# Side-chain swaps in a nanobody against a fibronectin type-III domain

The target is a fibronectin type-III domain-containing protein from Dactylosporangium matsuzakiense. Every structure and outcome here is a computational prediction, untested by experiment.

Target sequence: MPSGLTATPRNAGTIRLTWTDNSGNESGFTVLNGAASRNAGANATSFDWDGLAPGTYMCFKVRAYNPSGVSAYTPTAQESWACATTAAV

Starting nanobody: QVQLQESGGGLVQAGGSLRLSCAVSGISSPVEMYYWYRQAPGKQRELVAIILLKGRSGYADSAKGRFTISRDNTKNTVYLQMDNLKPEDTAVYYCNAYYDDESYWGQGTQVTVSS

Predicted starting complex, target first:
């Protein structure tokens, strides 16, 4: 399970997610915003979620996966999503 | 099965107000997170507002100060109060519920704001 997920606005269209990779055997990571998910590769510790409109508030979780299964999402508490707002234009 | 039913859309003059509702059925615990999204013709779907289980909320810049998201966990319903509506708010409004690690979408409700 990854840890320390942080969301930071990169620009008006992108939020950068960063985390600690606590696994050596993952195939990749799934980044989830509640409505959709996107994948990052093995050993990744960051992902840029692009395609967003300016001033967009969004919240995220992340988990690791491999052929045997998936980890829990982090953050684990229901109210503990990592959130950020894209920059204004 | 989890089902979402939006209501409250319609035609309104600029400066007017509407209140959207989205009722969720088929659940045994409160929804973890709701979104309101909207999509105008020829545009990408955009986030309007988000509300988490205990009421932490956020808004797109275009909605701040005019729209208020709220939820009633006893009715499993999320609301969007839209005040001071403008023609550029014309869109289909969708609710989305994140529940039990799955995402569910409503069918959308049309909001039309005339000048």
């Amino acid at each position: 399970m990854p840890s320390g997920l942080t969301a930071t606005p990169r620009n008006a269209g992108t939020i950068r997610l960063t985390w600690t990779d606590n696994s050596g055997n993952e195939s990749g990571f799934t980044v989830l915003n509640g409505a959709a998910s996107r994948n990052a590769g093995a050993n990744a510790t960051s992902f840029d979620w692009d395609g967003l409109a300016p001033g967009t508030y969004m919240c995220f979780k992340v988990r690791a996966y491999n052929p045997s299964g998936v980890s829990a999402y982090t953050p684990t508490a229901q109210e503990s999503w990592a959130c950020a707002t894209t920059a204004a234009v | 099965q989890v089902q979402l039913q939006e209501s409250g859309g319609g035609l309104v003059q600029a400066g007017g107000s509407l209140r959207l509702s989205c009722a969720v059925s088929g659940i045994s615990s409160p929804v973890e997170m709701y979104y309101w999204y909207r999509q105008a013709p020829g545009k990408q779907r955009e986030l309007v507002a988000i509300i988490l289980l205990k009421g932490r909320s956020g808004y797109a810049d275009s909605a701040k100060g005019r729209f208020t998201i709220s939820r009633d966990n006893t009715k499993n319903t999320v609301y969007l109060q839209m005040d001071n509506l403008k023609p550029e708010d014309t869109a289909v409004y969708y609710c989305n519920a994140y529940y039990d690690d799955e995402s569910y979408w409503g069918q959308g409700t049309q909001v039309t704001v005339s000048s």

Residues are numbered sequentially along each chain, without an antibody numbering scheme, and belong to the nanobody unless marked as the target's.

In the starting design, Tyr35 and Ser103 hydrogen-bond to the backbone of the target's Asn33–Ala35 loop. Leu47 and Ile50 rest on the strand carrying target Tyr57, while Leu53, Lys54 and Arg56 hydrogen-bond to target Glu79. Glu32, Met33, Leu52 and Tyr98 surround target Trp81, and Glu32 forms a salt bridge with target Lys61.

Each variant is compared with the template, the best design so far, which is initially the starting nanobody.

## Leu53Thr and Tyr98Lys

Problem: What do Leu53Thr in CDR2 and Tyr98Lys in CDR3 do together?

Solution: Predicted affinity decreases sharply, and no reliable pose emerges. In the template, Leu53 lies against target Gln78, and Tyr98 against target Leu32, Gly34 and Trp81. A charged lysine may suit that largely nonpolar patch poorly, though either swap could be responsible.

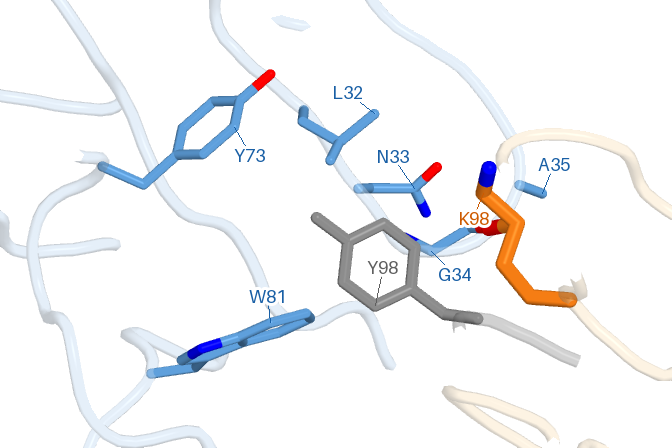
Tyr98Lys near target Leu32, Gly34 and Trp81, with the old side chain gray, the new one orange and target residues blue. Dashes in these pictures mark polar contacts in a single prediction; a bond that most other predictions lack is treated as absent in the text.

## Tyr35Asn and Leu52Arg

Problem: How does Tyr35Asn in CDR1 fare alongside Leu52Arg in CDR2?

Solution: Computed binding goes down, leaving the pose uncertain. Asparagine may be too short for Tyr35's hydrogen bond to the target Asn33 backbone, and arginine puts a charge where leucine meets target Glu79 and Trp81.

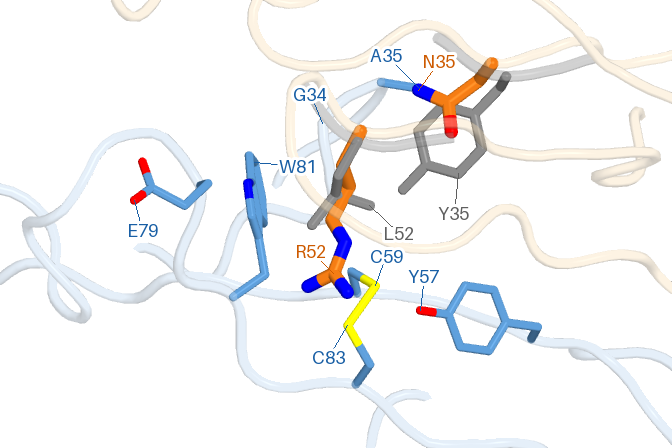
Leu52Arg and Tyr35Asn with target Gly34, Glu79 and Trp81.

## Tyr35Phe and Gly58Ala

Problem: What follows from Tyr35Phe with Gly58Ala in CDR2?

Solution: The pair is predicted to impair binding, with no dependable pose. Phenylalanine lacks the hydroxyl for bonding to target Asn33. Alternatively, alanine may crowd a spot where glycine only grazes target Tyr57.

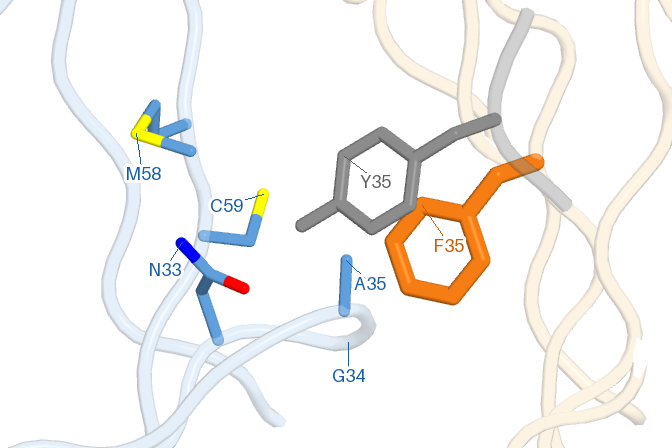
Tyr35Phe beside target Asn33, Gly34 and Ala35.

## Arg56Phe and Tyr98Phe

Problem: What happens with Arg56Phe in CDR2 and Tyr98Phe?

Solution: Predicted affinity is lower, and the nanobody cannot be placed reliably. Phe56 cannot reproduce arginine's side-chain hydrogen bond to the target Glu79 backbone, while Phe98 removes a hydroxyl from the ring beside target Trp81. Either could matter.

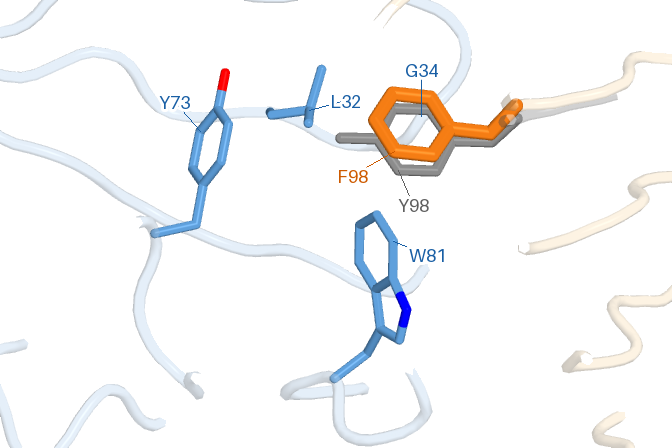
Tyr98Phe near target Leu32, Gly34 and Trp81.

## Ser57Asp and Ser103Lys

Problem: What is the effect of Ser57Asp in CDR2 with Ser103Lys in CDR3?

Solution: A large predicted loss follows, without a trustworthy pose. Ser57 hardly reaches the target, but Ser103 hydrogen-bonds to the target Gly34 backbone and touches target Ala35. Lysine may be too long for this close approach, although aspartate could also contribute.

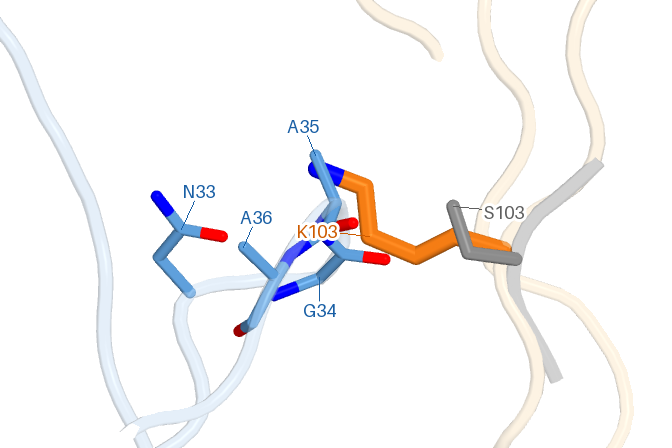
Ser103Lys, overlaid on the template's pose, beside target Gly34 and Ala35.

## Ile50Leu and Asp101Glu

Problem: How do Ile50Leu in CDR2 and Asp101Glu in CDR3 perform?

Solution: Predicted affinity increases, and this variant becomes the template. Leu50 keeps isoleucine's contacts with target Tyr57 and Cys59 and adds target Met58. Asp101 has no consistent partner, whereas the longer glutamate forms a salt bridge with target Arg63. Either or both may help.

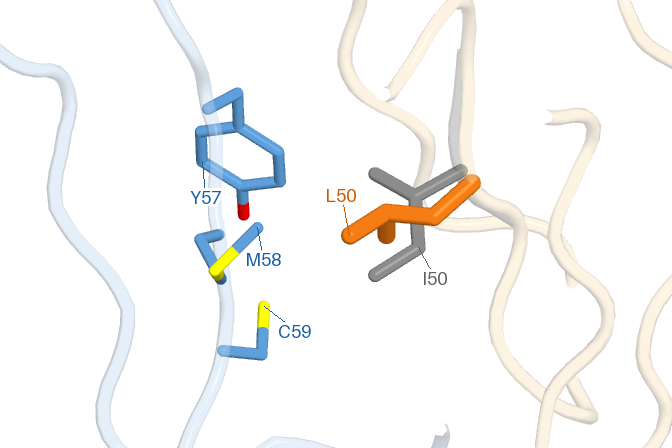
Ile50Leu against target Tyr57, Met58 and Cys59.

## Leu53Tyr

Problem: What does Leu53Tyr do alone?

Solution: Computed binding is essentially unchanged, so leucine stays. In this template Leu53 only brushes target Gln78 and Glu79. Tyrosine settles against the former and bonds to the latter through its own backbone, an interaction that needs no particular side chain.

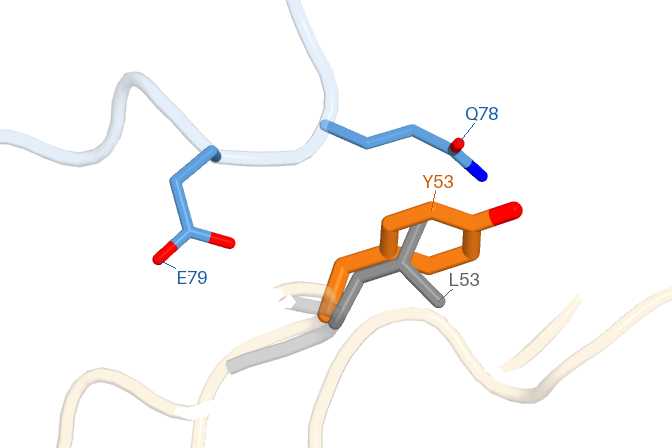
Leu53Tyr beside target Gln78 and Glu79.

## Leu52Ile and Leu53Pro

Problem: How do the neighboring swaps Leu52Ile and Leu53Pro fare?

Solution: They are predicted to impair binding. Ile52 loosens leucine's contact with target Trp81. Pro53 sits against target Gln78 and Glu79, but Lys54 loses its backbone hydrogen bond to that glutamate. Proline's rigid ring may distort the loop.

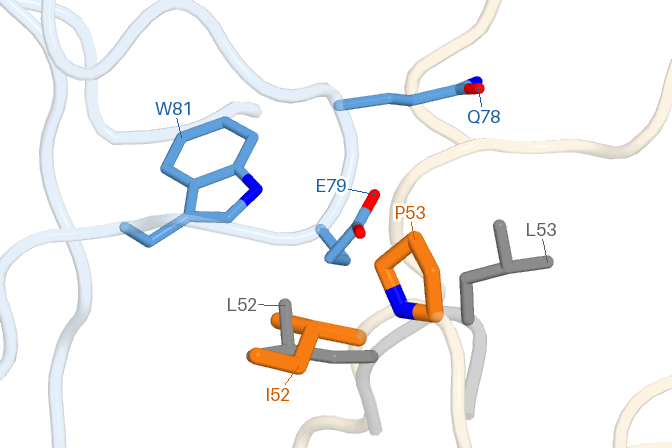
Leu52Ile and Leu53Pro near target Gln78, Glu79 and Trp81.

## Leu52Trp and Gly58Leu

Problem: What results from Leu52Trp with Gly58Leu?

Solution: Computed binding goes down steeply, and no convincing pose remains. Both swaps add bulk, one against target Trp81 and the other near target Tyr57, so crowding is a plausible cause.

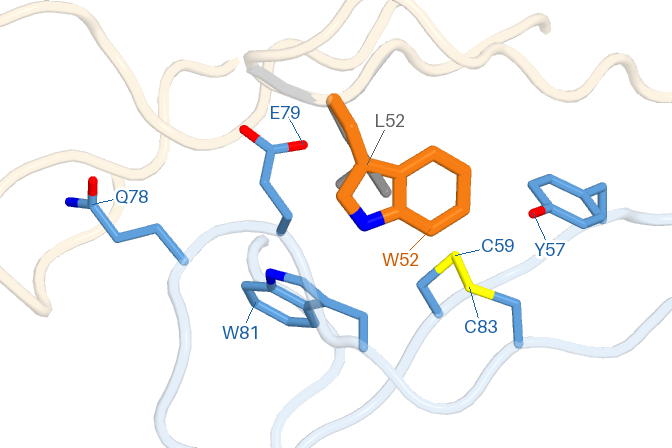
Leu52Trp, overlaid on the template's pose, near target Glu79 and Trp81.

## Tyr35Gln

Problem: What does Tyr35Gln do alone?

Solution: It brings a large predicted gain and is carried into the template. Glutamine keeps the hydrogen bond to the target Asn33 backbone while giving up tyrosine's contact with target Gly34. Perhaps a slimmer, flexible donor fits better, with reach that asparagine lacks and bonding ability that phenylalanine lacks.

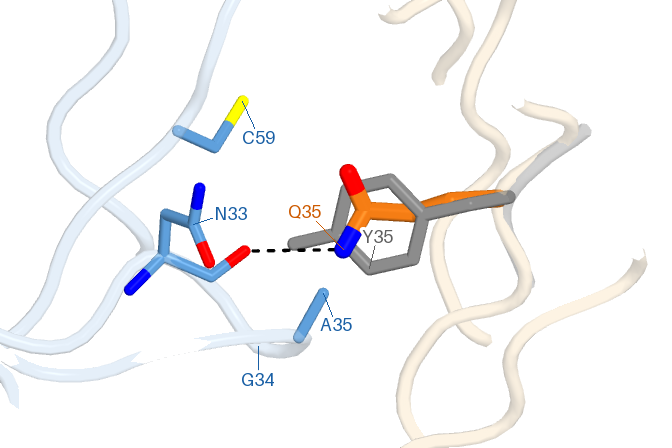
Tyr35Gln beside target Asn33 and Gly34.

## Leu50Gln

Problem: How does Leu50Gln compare with the template?

Solution: Predicted affinity is much lower. Glutamine still meets target Tyr57 and Cys59 but loses target Met58. Leu47 also leaves target Thr56, and Arg56 loses a hydrogen bond to target Tyr57. A polar amide probably suits this hydrophobic surface poorly.

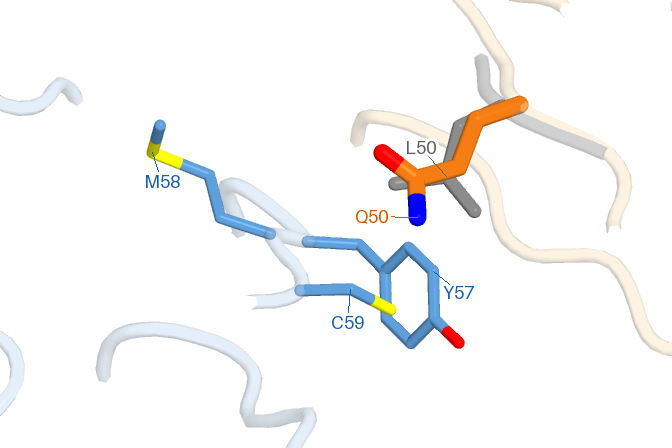
Leu50Gln against target Tyr57, Met58 and Cys59.

## Ser57Arg and Tyr59Ile

Problem: What comes of Ser57Arg and Tyr59Ile, both in CDR2?

Solution: The pair is predicted to improve binding, and both swaps join the template. Neither position does more than skim the target, before or after. Arg56 trades its hydrogen bond to target Tyr57 for one from its backbone to target Glu79, and Glu101 loses its salt bridge. The contacts do not clearly explain the gain.

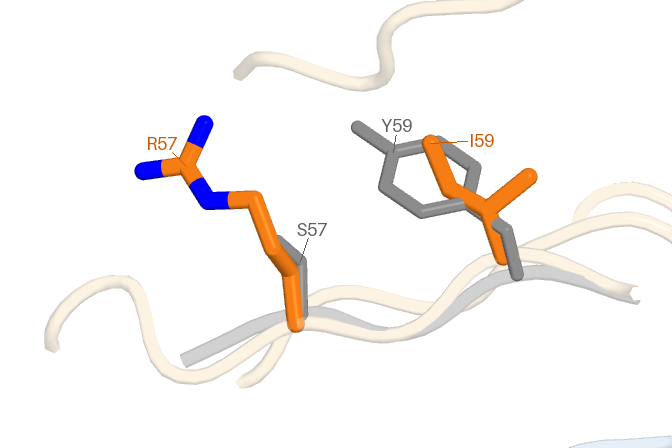
Tyr59Ile and Ser57Arg, with no target residue near enough to be drawn.

## Arg56Tyr and Tyr98Asn

Problem: What happens when Arg56Tyr accompanies Tyr98Asn?

Solution: Predicted affinity decreases greatly. Arg56 hydrogen-bonds to target Glu79 and Trp81 and touches target Cys83, whereas tyrosine finds no lasting contact. Asn98 gains a hydrogen bond to the target Gly34 backbone but loses target Leu32. Glu32 also leaves target Gln78 and Trp81, suggesting that the disruption spreads.

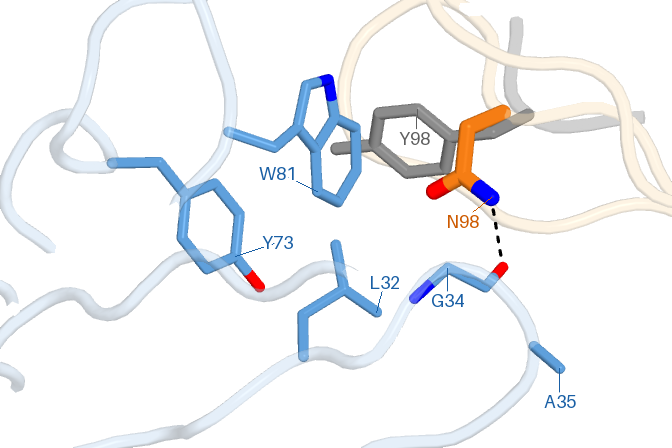
Tyr98Asn near target Leu32, Gly34 and Trp81.

## Leu50Phe and Arg57Lys

Problem: How does Leu50Phe perform with Arg57Lys?

Solution: The result is a large predicted loss. Phe50, like Gln50, misses target Met58, and Leu53 slips off target Gln78, although Glu101 regains its salt bridge. Lys57 remains as peripheral as arginine, so the ring's shape is the likelier, though unproven, cause.

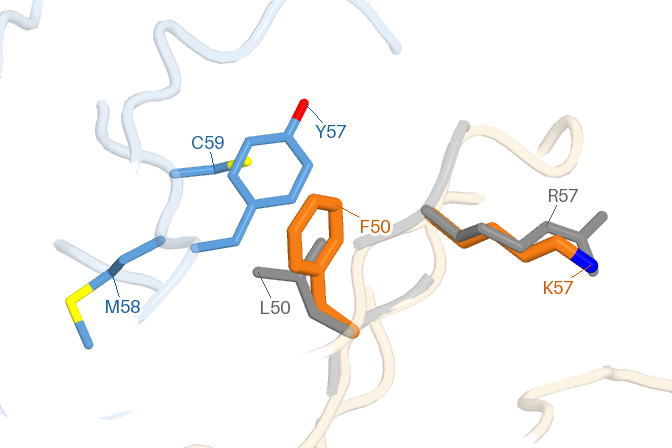
Leu50Phe and Arg57Lys with target Tyr57, Met58 and Cys59.

## Arg56Asn

Problem: What does Arg56Asn do alone?

Solution: Computed binding goes down. Asparagine loses arginine's contacts with target Glu79, Trp81 and Cys83 and merely grazes target Tyr57. Lys54 gains a hydrogen bond to the target Ala77 backbone, but Glu32 and Leu53 leave target Gln78, and Leu52 leaves target Glu79. Arginine's long, hydrogen-bonding side chain seems to steady this region.

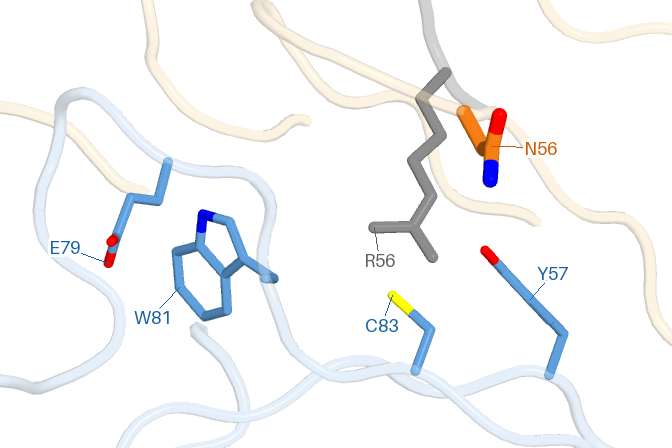
Arg56Asn near target Tyr57, Glu79, Trp81 and Cys83.

## Gly58Lys and Asn96Leu

Problem: What is the effect of Gly58Lys with Asn96Leu in CDR3?

Solution: Predicted affinity is far lower. Lys58 now presses on target Tyr57, and Leu96 adds target Gly34 to its contact with target Ala35. However, Leu47 loses target Thr56, Leu50 loses target Met58, and Arg56 loses its bond to target Glu79. The added bulk may shift the nanobody out of position.

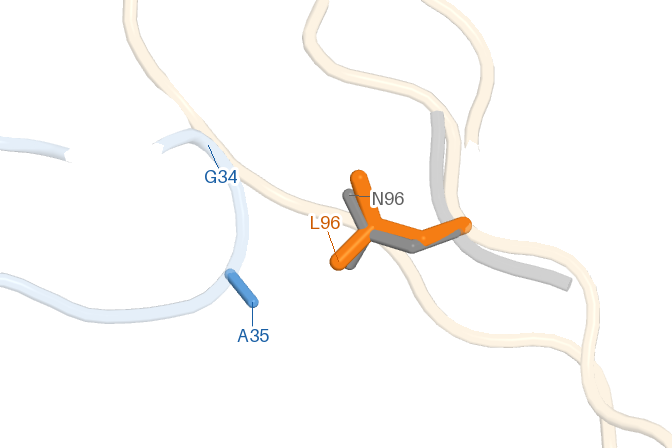
Asn96Leu beside target Gly34 and Ala35.

## Leu53Trp and Tyr98Phe

Problem: How do Leu53Trp and Tyr98Phe fare together?

Solution: Predicted affinity decreases. Trp53 keeps the contacts with target Gln78 and Glu79, and Phe98 those with target Leu32, Gly34 and Trp81. Glu101 even gains contacts with target Arg63 and Tyr73, so the contacts leave the loss unexplained.

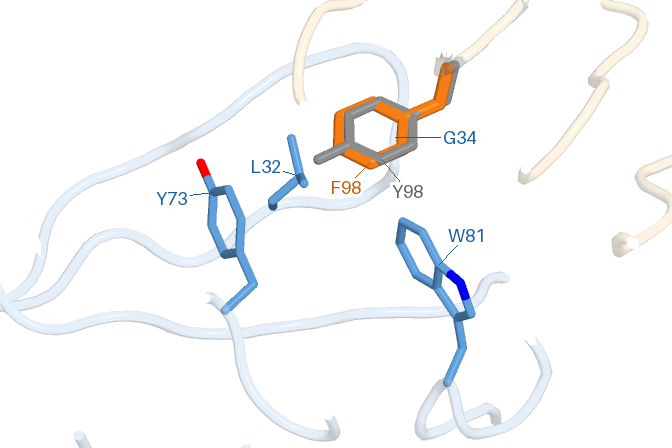
Tyr98Phe with target Leu32, Gly34, Tyr73 and Trp81.

## Leu52Ile and Lys54Arg

Problem: What follows from Leu52Ile with Lys54Arg in CDR2?

Solution: Predicted affinity holds about level, and the template stays. Ile52 adds target Cys59, Arg54 forms a salt bridge with target Glu79, and Glu101 pairs with target Arg63. However, the backbone hydrogen bonds from positions 53, 54 and 56 to target Glu79 disappear, perhaps cancelling those gains.

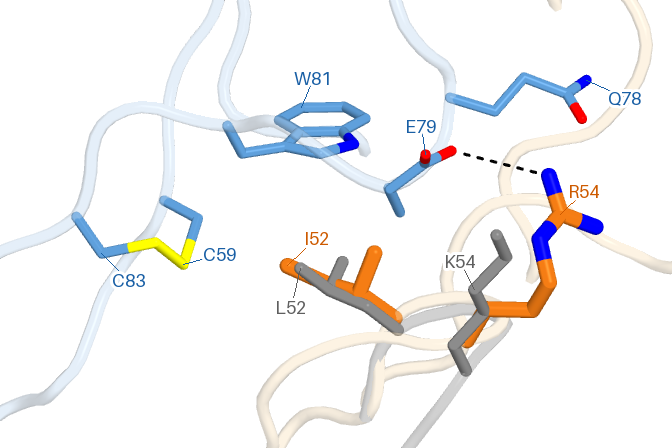
Leu52Ile and Lys54Arg near target Cys59, Glu79 and Trp81.

## Met33Ile

Problem: What does Met33Ile in CDR1 do?

Solution: Computed binding hardly moves, so methionine stays. Both hydrophobic side chains rest on target Trp81. The salt bridge between Glu101 and target Arg63 reappears, again without a predicted gain.

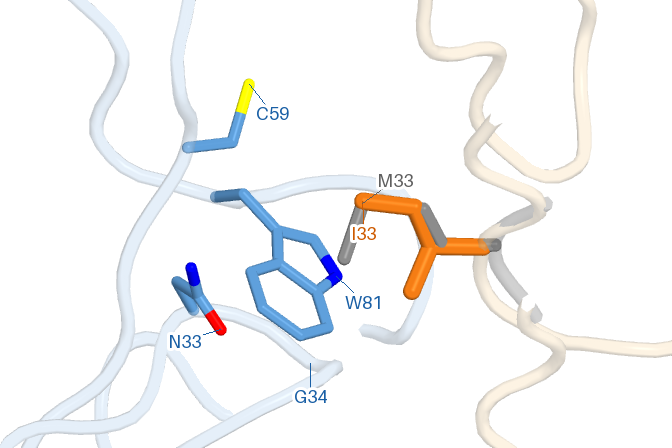
Met33Ile near target Cys59 and Trp81.

## The final design

The best design carries Tyr35Gln, Ile50Leu, Ser57Arg, Tyr59Ile and Asp101Glu. Its predicted affinity is much higher than the starting nanobody's, and its interface is modelled with confidence.

Final sequence: QVQLQESGGGLVQAGGSLRLSCAVSGISSPVEMYQWYRQAPGKQRELVALILLKGRRGIADSAKGRFTISRDNTKNTVYLQMDNLKPEDTAVYYCNAYYDEESYWGQGTQVTVSS

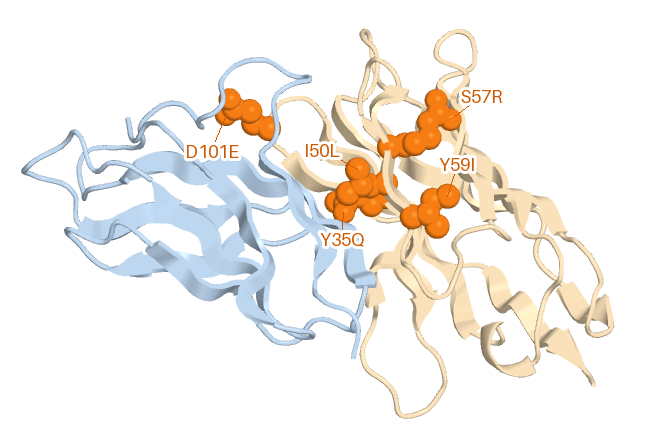
The final complex, with the target pale blue, the nanobody pale orange and the changed side chains as orange spheres.

## What this target wants

The predictions favor glutamine at position 35 for bonding to the target Asn33 backbone, leucine at 50 against target Tyr57, Met58 and Cys59, and arginine at 56 beside target Glu79, Trp81 and Cys83. These preferences are the best supported, since each position has a single-swap comparison.

Around target Trp81, they favor medium-sized hydrophobic residues at 33 and 52, with Tyr98 retained. Glu32, which pairs with target Lys61, is present throughout but never varied. Position 53 tolerates tyrosine. Arg57, Ile59 and Glu101 arrive in paired swaps, so their individual value is unknown.

The predictions disfavor glutamine at 50 and asparagine at 56. Evidence from pairs also cautions against aromatic rings at 50 or 56, tryptophan or arginine at 52, proline at 53, replacing Tyr98, and enlarging Gly58, Asn96 or Ser103. Overall, they favor a close fit that preserves backbone hydrogen bonds over added bulk or extra salt bridges.